The target is a DUF2116 family Zn-ribbon domain-containing protein from Flavobacteriia; the sequence shown may be just one domain of it: MEKVCLCCKEKIKGRSDKKFCGDACRNEFHNTQNSPYNSLVRNTNRRLKKNYRILAEVALVGGKGRITKSNLIHKGFFFDLFTSIYKTQKGNDYYFIYDLGYLKIAPDLFVVVQKFK

The binder is a nanobody, numbered straight through from its first residue rather than by an antibody scheme, and the starting template is: QVQLVESGGGSVQAGGSLRLSCAASGYTFILFAFGWFRQAPGKEREGVAALLRFLGSTYYADSVKGRFTVSLDNAKNTVYLQMNSLKPEDTALYYCAAVDDVVEDLLDPSEYGYWGQGTQVTVSA

A model of the two together, with the target as the first chain:
């Protein structure tokens, strides 16, 4: 079975784990993967994942679905990073990171909810 | 969108018991509080019992304390009102209500944005 180069798509020969026809294609492929755009998206996704894990710990492992603002700050929570907002009838906001959301219920207290649970 | 549907109303003799159910559907995960309200003919709608979903606290009108119990089954998204030692004065159309934000007065109907259709409770002497 003939393999093709991941960069230029030409047939390659050699070891079964060979992915590129040469150093030029390998370098071009990796440069595309590490572009400033891809780094930004990758870094943002890492920060979103951190926020998600913090909320999941509160909602799924830590008990009653409540956490203080100080504790969120201590855990390194990124308050400016979320995926969507639900605006309440009174004009306050639930901020959601995928299916986990948080709402400020007092100056230093948040509740965490899970969509469709 | 949130929908509330009450059930469990009916007629009972004084001293009897009934359990009302309120099934919530739709975007229920944003609901902060649930309340039970009632309206007798010719009277204003009044708060009976309420429950803070995230805090677990319950609140009751003085006229029903010790007789009524509000509870929530999160898995079924269903709020219950257990009504014991019923009196003819408890006769009314009972409503379930919910709100998606913090509430200052849990027994004030103006605080609530989602309402069911009501279920009739009639207590005969």
């Amino acid at each position: 079975m003939e393999k093709v180069c991941l960069c230029c798509k030409e047939k390659i020969k050699g070891r079964s784990d060979k992915k590129f026809c040469g150093d030029a294609c390998r370098n071009e492929f990796h440069n595309t993967q590490n572009s400033p755009y891809n780094s930004l998206v990758r870094n943002t996704n890492r920060r979103l994942k951190k926020n998600y894990r913090i909320l999941a710990e509160v909602a799924l492992v830590g008990g009653k679905g409540r956490i203080t603002k100080s504790n969120l700050i201590h855990k390194g929570f990124f308050f400016d990073l979320f995926t969507s907002i639900y605006k309440t009838q009174k004009g306050n906001d639930y901020y959601f990171i995928y299916d986990l959301g948080y709402l400020k219920i007092a100056p230093d207290l948040f509740v965490v909810v899970q969509k469709f649970k | 969108q949130v929908q509330l549907v009450e059930s469990g109303g009916g007629s009972v003799q004084a001293g009897g018991s009934l359990r009302l159910s309120c099934a919530a559907s739709g975007y229920t995960f944003i609901l902060f509080a649930f309340g039970w309200f009632r309206q007798a003919p010719g009277k204003e709608r009044e708060g009976v019992a309420a429950l803070l979903r995230f805090l677990g606290s319950t609140y009751y009108a003085d006229s029903v304390k010790g007789r009524f119990t509000v509870s929530l089954d999160n898995a079924k998204n269903t709020v219950y009102l257990q009504m014991n030692s019923l009196k003819p004065e408890d006769t009314a159309l009972y409503y379930c209500a919910a709100v998606d934000d913090v509430v200052e007065d849990l027994l004030d109907p103006s605080e609530y944005g989602y309402w069911g259709q009501g279920t009739q409770v009639t207590v005969s002497a």

Every structure and every binding outcome below is computed; nothing has been measured.

Start with Asp101→Ser, in CDR3. Benchmarked against the template, this mutant is predicted to rank about equally for binding, so the template stays as it is. Asp101 hydrogen-bonds to target Thr88 and Asn92 and packs against both, plus Lys90. Ser101 keeps only the packing on Thr88 and Lys90. Ser is smaller and uncharged but still polar, which may be why the loss is tolerated.

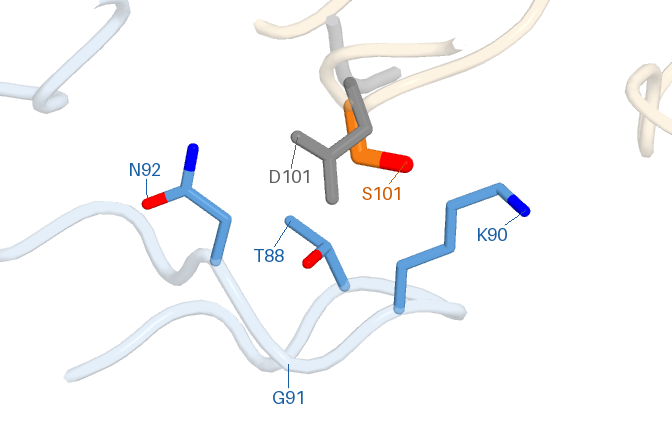
Close-up of Asp101→Ser, old side chain gray and new one orange, with target residues Thr88, Lys90, Gly91 and Asn92 in blue. Throughout, dashed lines are the polar contacts of just the one model drawn; the text goes by what most predictions agree on, which may be fewer bonds.

Now a triple mutant, Leu52→Ala/Asp105→Asn/Gly113→Asp, one mutation in CDR2 and two in CDR3. Binding-wise, it is predicted to be roughly unchanged, and the template is kept. Positions 52 and 105 have no lasting target contact before or after. Gly113 only grazes target Gln89, while Asp113 packs against it. Elsewhere, Leu55 loses Arg66, Tyr114 loses Gln89, and Val102 loses its backbone hydrogen bond to Lys90. Gains and losses may simply offset each other.

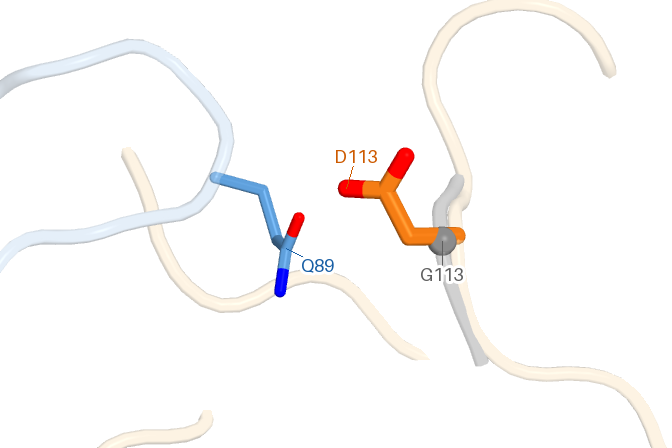
Close-up of Gly113→Asp, with target residue Gln89 drawn.

Asp100→Ser is a single CDR3 mutation. Carrying it, the binder is predicted to form a much weaker interaction with the target than the template does, so it is dropped. Asp100 hydrogen-bonds to target Tyr86 and to the backbone of Gln89, and packs on Tyr86, Thr88 and Gln89. With Ser100, the model can't place the binder reliably, so there are no new contacts to read. Ser is shorter and has no charge, so it probably can't replace what Asp does here.

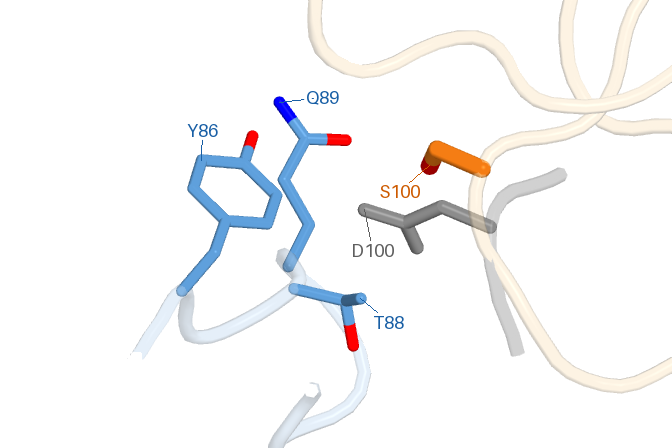
Close-up of Asp100→Ser, with target residues Tyr86, Thr88 and Gln89 drawn.

Phe29→Tyr/Asp100→Leu/Tyr114→Asn changes one CDR1 and two CDR3 positions. When these are introduced, the complex is predicted to be far weaker, and the template stands. Phe29 packs on target Phe96, Gln114, Lys115 and Phe116; Asp100 has the contacts just described; Tyr114 hydrogen-bonds to Tyr86 and packs on Gln89. No trustworthy pose comes back for the mutant. Leu100 can't make the side-chain hydrogen bonds of Asp, a likely part of the problem, but the three mutations can't be separated here.

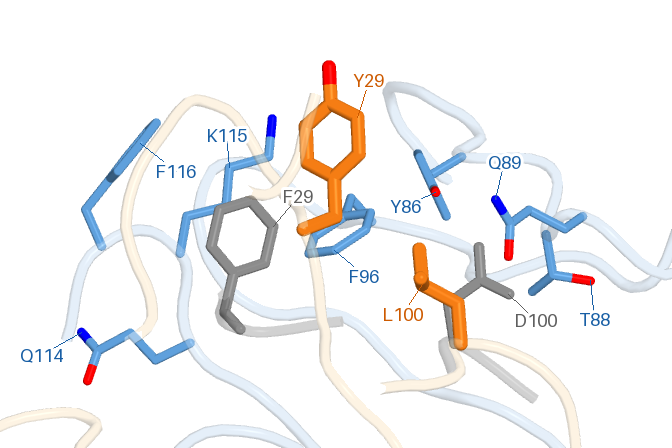
Close-up of Phe29→Tyr and Asp100→Leu, the mutant laid onto the earlier design's pose, with target residues Tyr86, Thr88, Gln89, Phe96, Gln114, Lys115 and Phe116 drawn.

Phe29→Lys tests that CDR1 position alone. The mutant probably binds the target much worse, according to the prediction, and isn't carried forward. Phe29 sits against target Phe96, Gln114, Lys115 and Phe116, and the placement of Lys29 is too uncertain to interpret. A positive charge is a plausible misfit beside two aromatics and another lysine.

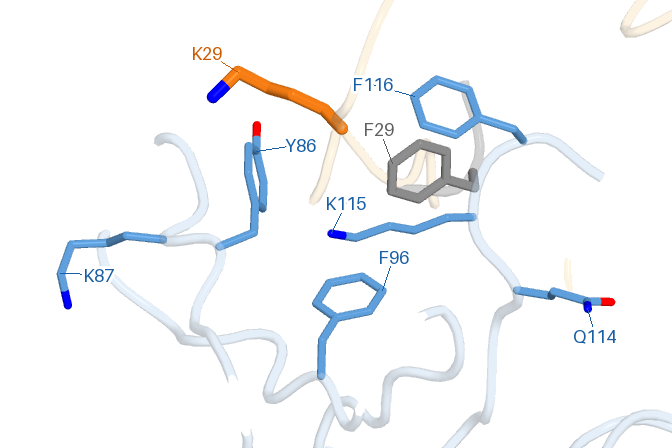
Close-up of Phe29→Lys, the mutant laid onto the earlier design's pose, with target residues Tyr86, Lys87, Phe96, Gln114, Lys115 and Phe116 drawn.

Gly26→Thr/Glu111→Asp/Gly113→Lys combines one CDR1 and two CDR3 mutations. With them, the overall complex is predicted to be much more loosely bound, and the template doesn't change. Gly26 has no steady contact, Glu111 forms a salt bridge with target Lys90, and Gly113 only skims Gln89. The mutant's pose isn't dependable. Lys113 adds positive charge in the neighborhood of Lys90, which may hurt, though any of the three could be responsible.

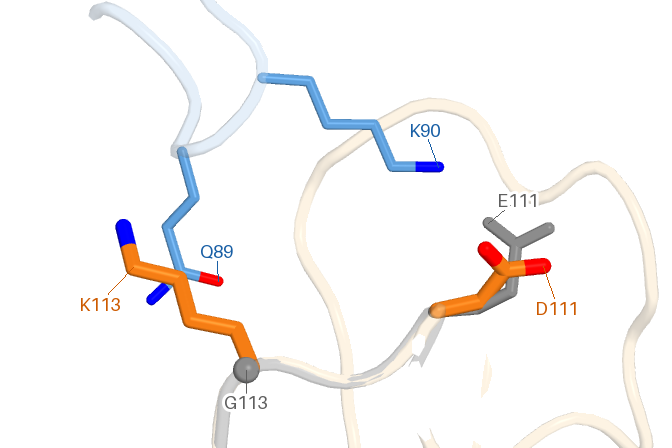
Close-up of Gly113→Lys and Glu111→Asp, the mutant laid onto the earlier design's pose, with target residues Gln89 and Lys90 drawn.

Tyr27→Lys/Asp100→Tyr/Val103→Tyr touches CDR1 once and CDR3 twice. Benchmarked against the template, this mutant is predicted to rank far lower for binding, so it goes no further. Tyr27 packs on target Tyr86 and Phe116, Asp100 holds Tyr86 and Gln89, and Val103 has only slight contact with Lys90. The model gives no firm position for the replacements. Losing the acid at 100 fits the drop, given how Asp100→Ser fares alone, but the other two mutations may contribute.

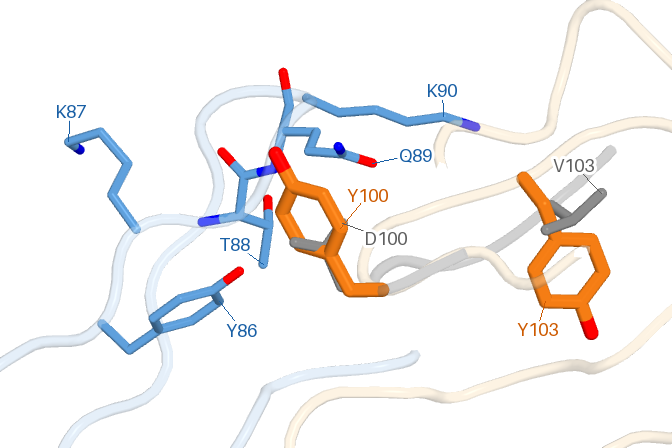
Close-up of Asp100→Tyr and Val103→Tyr, the mutant laid onto the earlier design's pose, with target residues Tyr86, Lys87, Thr88, Gln89 and Lys90 drawn.

Phe29→Leu is a gentler swap at the CDR1 position. Binding-wise, the mutant is predicted to be impaired, plainly though not drastically, and the template remains. Phe29's partners are target Phe96, Gln114, Lys115 and Phe116; where Leu29 ends up is unclear. Leu is still hydrophobic but not aromatic, which suggests that greasiness alone isn't enough here.

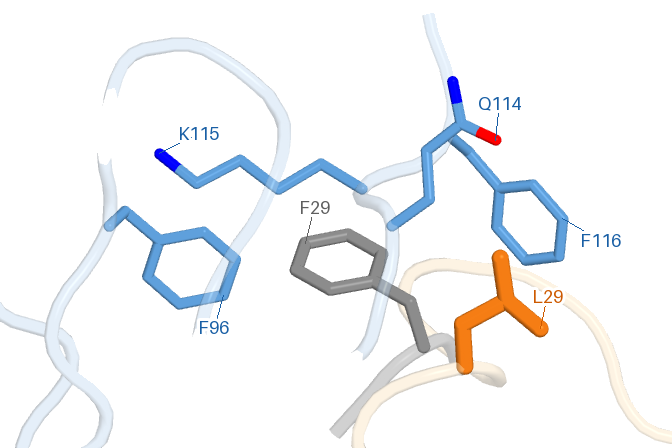
Close-up of Phe29→Leu, with target residues Phe96, Gln114, Lys115 and Phe116 drawn.

Ile30→Val/Asp101→Leu/Gly113→Asn spans CDR1 and CDR3. Carrying these, the binder is predicted to form a far weaker interaction than the template's, and it is set aside. Ile30 packs on target Tyr86 and Tyr94 with a backbone hydrogen bond to Tyr94; Asp101 hydrogen-bonds to Thr88 and Asn92; Gly113 scarcely meets Gln89. The mutant has no pose worth reading. Leu101 swaps a charged group for a greasy one, the most obvious chemical change, but this combination can't assign blame.

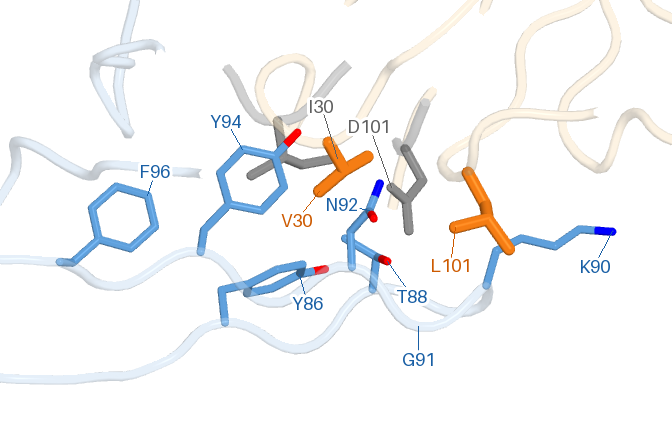
Close-up of Asp101→Leu and Ile30→Val, with target residues Tyr86, Thr88, Lys90, Gly91, Asn92, Tyr94 and Phe96 drawn.

Asp101→Val looks at that CDR3 site by itself. When it is introduced, the complex is predicted to be much weaker, and the template holds. Asp101's hydrogen bonds to target Thr88 and Asn92 are beyond a Val side chain, and the binder's placement becomes unreliable. Ser also gives up those bonds at little predicted cost, so the likelier issue is that Val isn't polar at all.

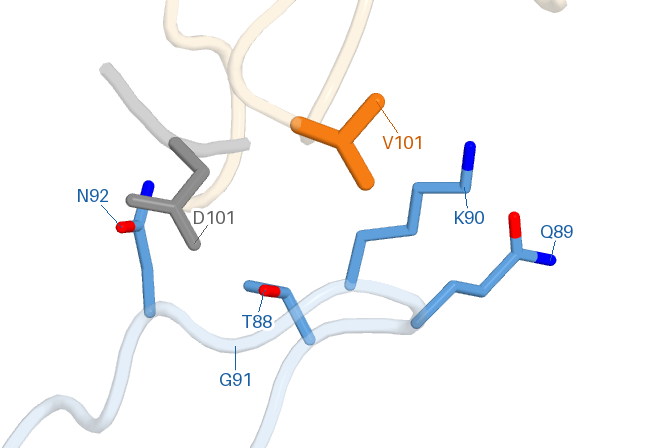
Close-up of Asp101→Val, with target residues Thr88, Gln89, Lys90, Gly91 and Asn92 drawn.

Asp101→Leu, again alone, probably binds the target much worse, by prediction, and the template is unchanged. The contacts at stake are the same ones to Thr88, Lys90 and Asn92, and again the modelled pose can't be trusted. This isolates Leu101 as sufficient for a large predicted loss, and fits the idea that a nonpolar side chain doesn't suit this spot.

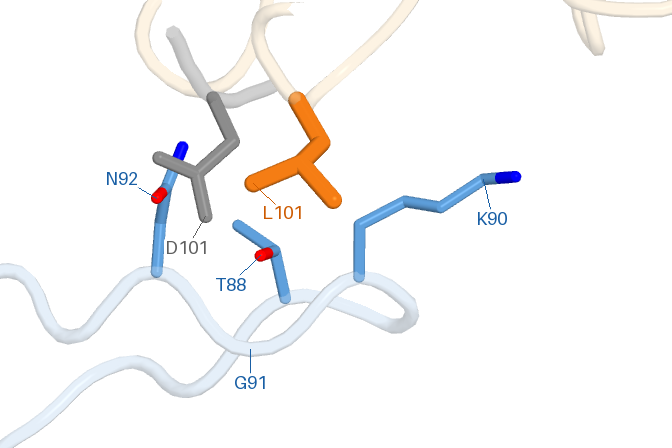
Close-up of Asp101→Leu, with target residues Thr88, Lys90, Gly91 and Asn92 drawn.

Val102→Ile is a small CDR3 change. With it, the overall complex is predicted to be more tightly bound, and this mutant becomes the new template. Position 102 keeps its backbone hydrogen bond to target Lys90, but its packing on Ile105 is no longer seen. Phe54 gains Leu103 and the Asp100 backbone gains a hydrogen bond to Tyr94, while Ile30 loses its own to Tyr94 and Leu55 loses Arg66. Ile is slightly larger and greasier, but this mixed set of contacts doesn't really explain the gain.

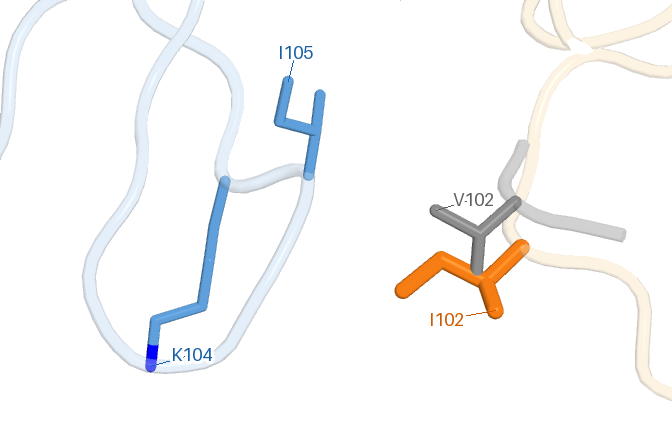
Close-up of Val102→Ile, with target residues Lys104 and Ile105 drawn.

Thr28→Glu/Leu31→Phe/Arg53→Ser puts two mutations in CDR1 and one in CDR2. Benchmarked against the new template, this mutant is predicted to rank far higher for binding, so it takes over as the template. None of the three original residues has a steady target contact. Glu28 forms a salt bridge with target Lys115, packs on it, and adds a backbone-to-backbone hydrogen bond with Phe116. Phe31 packs on Phe116; Ser53 stays out of contact. The pose also shifts: Phe29 gives up packing on Phe96 and Lys115 but gains a backbone hydrogen bond with Phe116, Ile30 reaches Val113, and Phe32 leaves Ile105. Opposite charges at 28 and 115 offer a sensible partial reason, but the three mutations aren't separated.

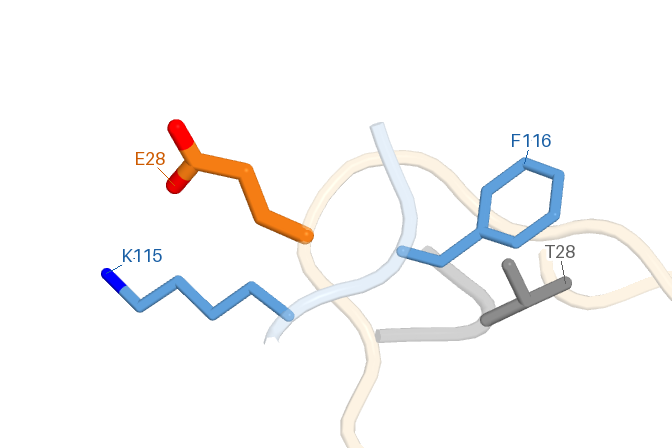
Close-up of Thr28→Glu, the old binder laid onto the new pose, with target residues Lys115 and Phe116 drawn.

Phe32→Ser is in CDR1. Binding-wise, the mutant is predicted to be severely impaired, and the template stays put. Phe32 packs on target Leu103, and the model no longer settles on a clear pose with Ser32. A small polar side chain probably can't replace a large aromatic one against Leu.

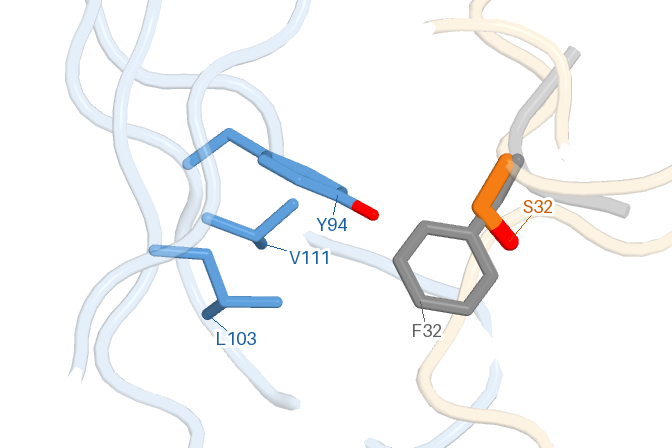
Close-up of Phe32→Ser, with target residues Tyr94, Leu103 and Val111 drawn.

Phe31→Met/Leu55→Phe/Gly56→Lys covers CDR1 and CDR2. Carrying these, the binder is predicted to interact far more weakly than the template, and they are discarded. Met31 still packs on target Phe116. Phe55 keeps Arg66 and Val111, swaps Ile105 for Lys64 and Gly65, and Lys56 touches nothing steadily. Glu28 loses its packing on Lys115 and its backbone hydrogen bond with Phe116, whereas Phe29, Phe34 and Ser53 gain packing on Phe116. The contacts don't account for so large a drop.

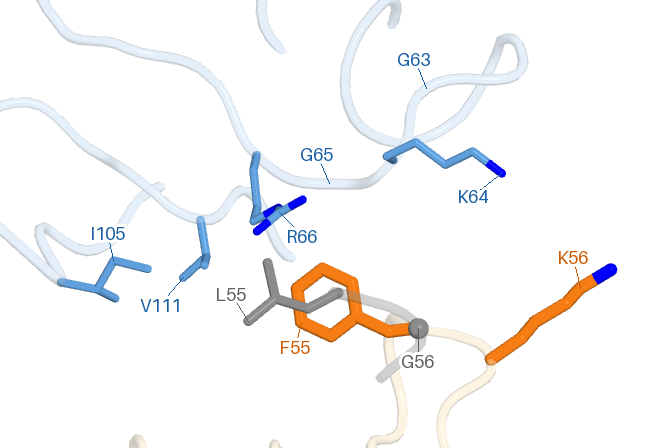
Close-up of Leu55→Phe and Gly56→Lys, with target residues Gly63, Lys64, Gly65, Arg66, Ile105 and Val111 drawn.

Glu104→Lys reverses a charge in CDR3. When it is introduced, the complex is predicted to be weaker, a plain loss, and the template is kept. Glu104 makes only marginal contact with target Lys90, and Lys104 makes none that lasts. Asp101 loses its hydrogen bond to the Lys90 backbone, and Phe32 trades Leu103 for Val111. Putting a positive charge near Lys90 is the likely drawback.

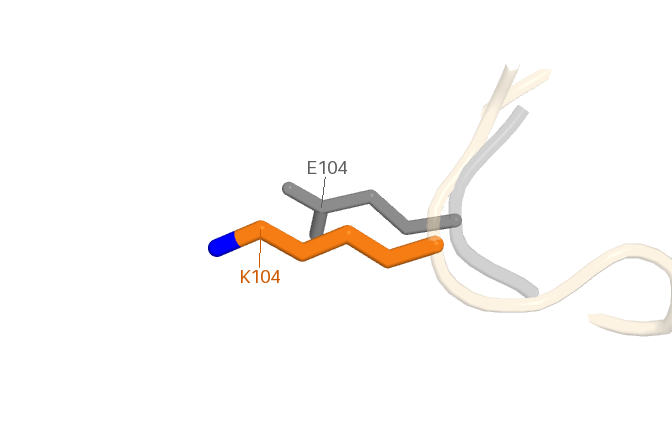
Close-up of Glu104→Lys, with no target residue close enough to be drawn.

Glu28→Asp/Phe29→Leu/Ile30→His rewrites three neighbors in CDR1. The mutant probably binds the target much worse, the prediction says, so the template survives. Asp28 keeps the salt bridge with target Lys115 but loses the packing there and the backbone hydrogen bond with Phe116. Leu29 keeps its own backbone bond and even packs on Phe116. His30 retains Tyr86, Tyr94 and Phe96 but loses Val113. Asp's shorter side chain and His's greater polarity may both matter; their shares are unknown.

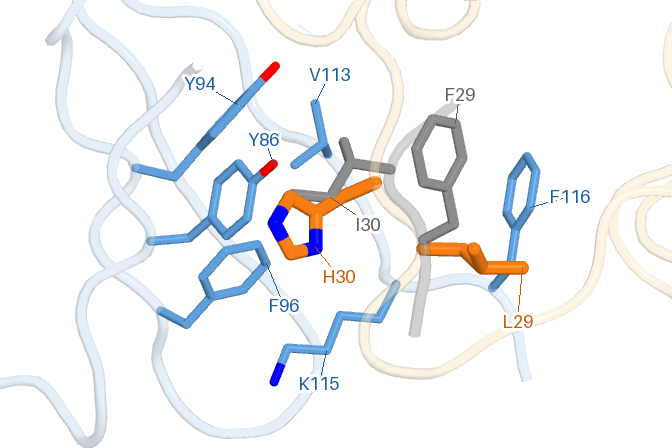
Close-up of Ile30→His and Phe29→Leu, with target residues Tyr86, Tyr94, Phe96, Val113, Lys115 and Phe116 drawn.

Phe32→Gly strips the CDR1 side chain away. With it, the overall complex is predicted to be much more loosely bound, and the template is retained. Gly32 has no steady contact in place of Phe32's packing on target Leu103. The pose shifts too, and Glu28 loses both its salt bridge and its packing with Lys115. Phe29 picks up Tyr86 and Tyr94, which evidently doesn't compensate. Without a side chain, Gly probably leaves the Leu103 contact unfilled.

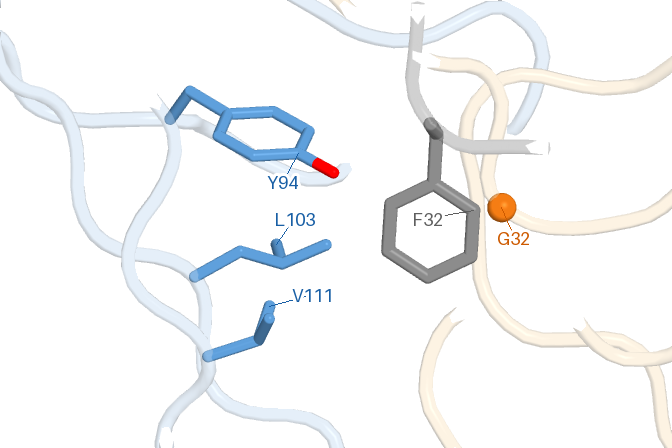
Close-up of Phe32→Gly, with target residues Tyr94, Leu103 and Val111 drawn.

That leaves the mutant carrying Thr28→Glu, Leu31→Phe, Arg53→Ser and Val102→Ile as the overall best, predicted to bind far better than the starting design: QVQLVESGGGSVQAGGSLRLSCAASGYEFIFFAFGWFRQAPGKEREGVAALLSFLGSTYYADSVKGRFTVSLDNAKNTVYLQMNSLKPEDTALYYCAAVDDIVEDLLDPSEYGYWGQGTQVTVSA

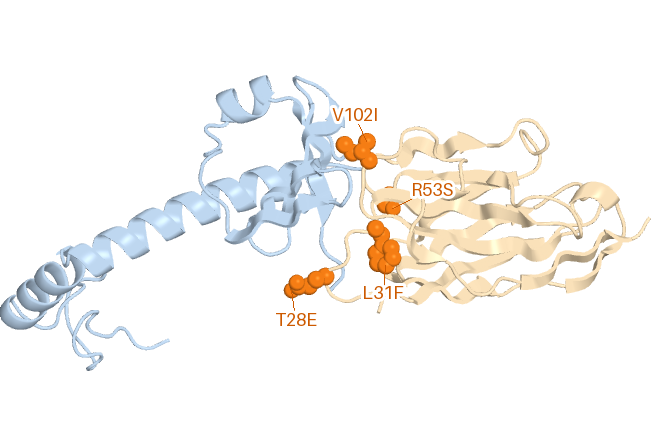
The whole final complex, target pale blue and binder pale orange, with the side chains that differ from the start shown as orange spheres.

So what does this target seem to want? In CDR1, the predictions favor a large aromatic at 32 to cover Leu103: both Ser and Gly cost a lot. They also favor Phe at 29, where Lys and Leu each lose on their own in the original template. An acid at 28 to pair with Lys115 and an aromatic at 31 against Phe116 look attractive, but they arrive together with Arg53→Ser, so their separate worth is open. Ile30 has a greasy setting of Tyr86, Tyr94, Phe96 and Val113, though its replacements were only tried in combinations.

In CDR3, keep Asp at 100 for Tyr86; Ser alone is a large predicted loss. Position 101, near Thr88, Lys90 and Asn92, wants something polar: Asp and Ser come out about level, while Val and Leu fail. Ile is favored over Val at 102, and in the final pose it packs on Asn92, Leu103 and Ile105. Around Lys90, acids look right: Glu111 pairs with it, and Glu104→Lys hurts. In CDR2, Phe54 and Leu55 cover Val113, Ile105 and Val111, and the one change at 55 came in a losing combination, so leaving it alone is the cautious choice. Above all, the predictions advise against adding positive charge near Lys90 or Lys115, greasy side chains at 101, and small ones at 32.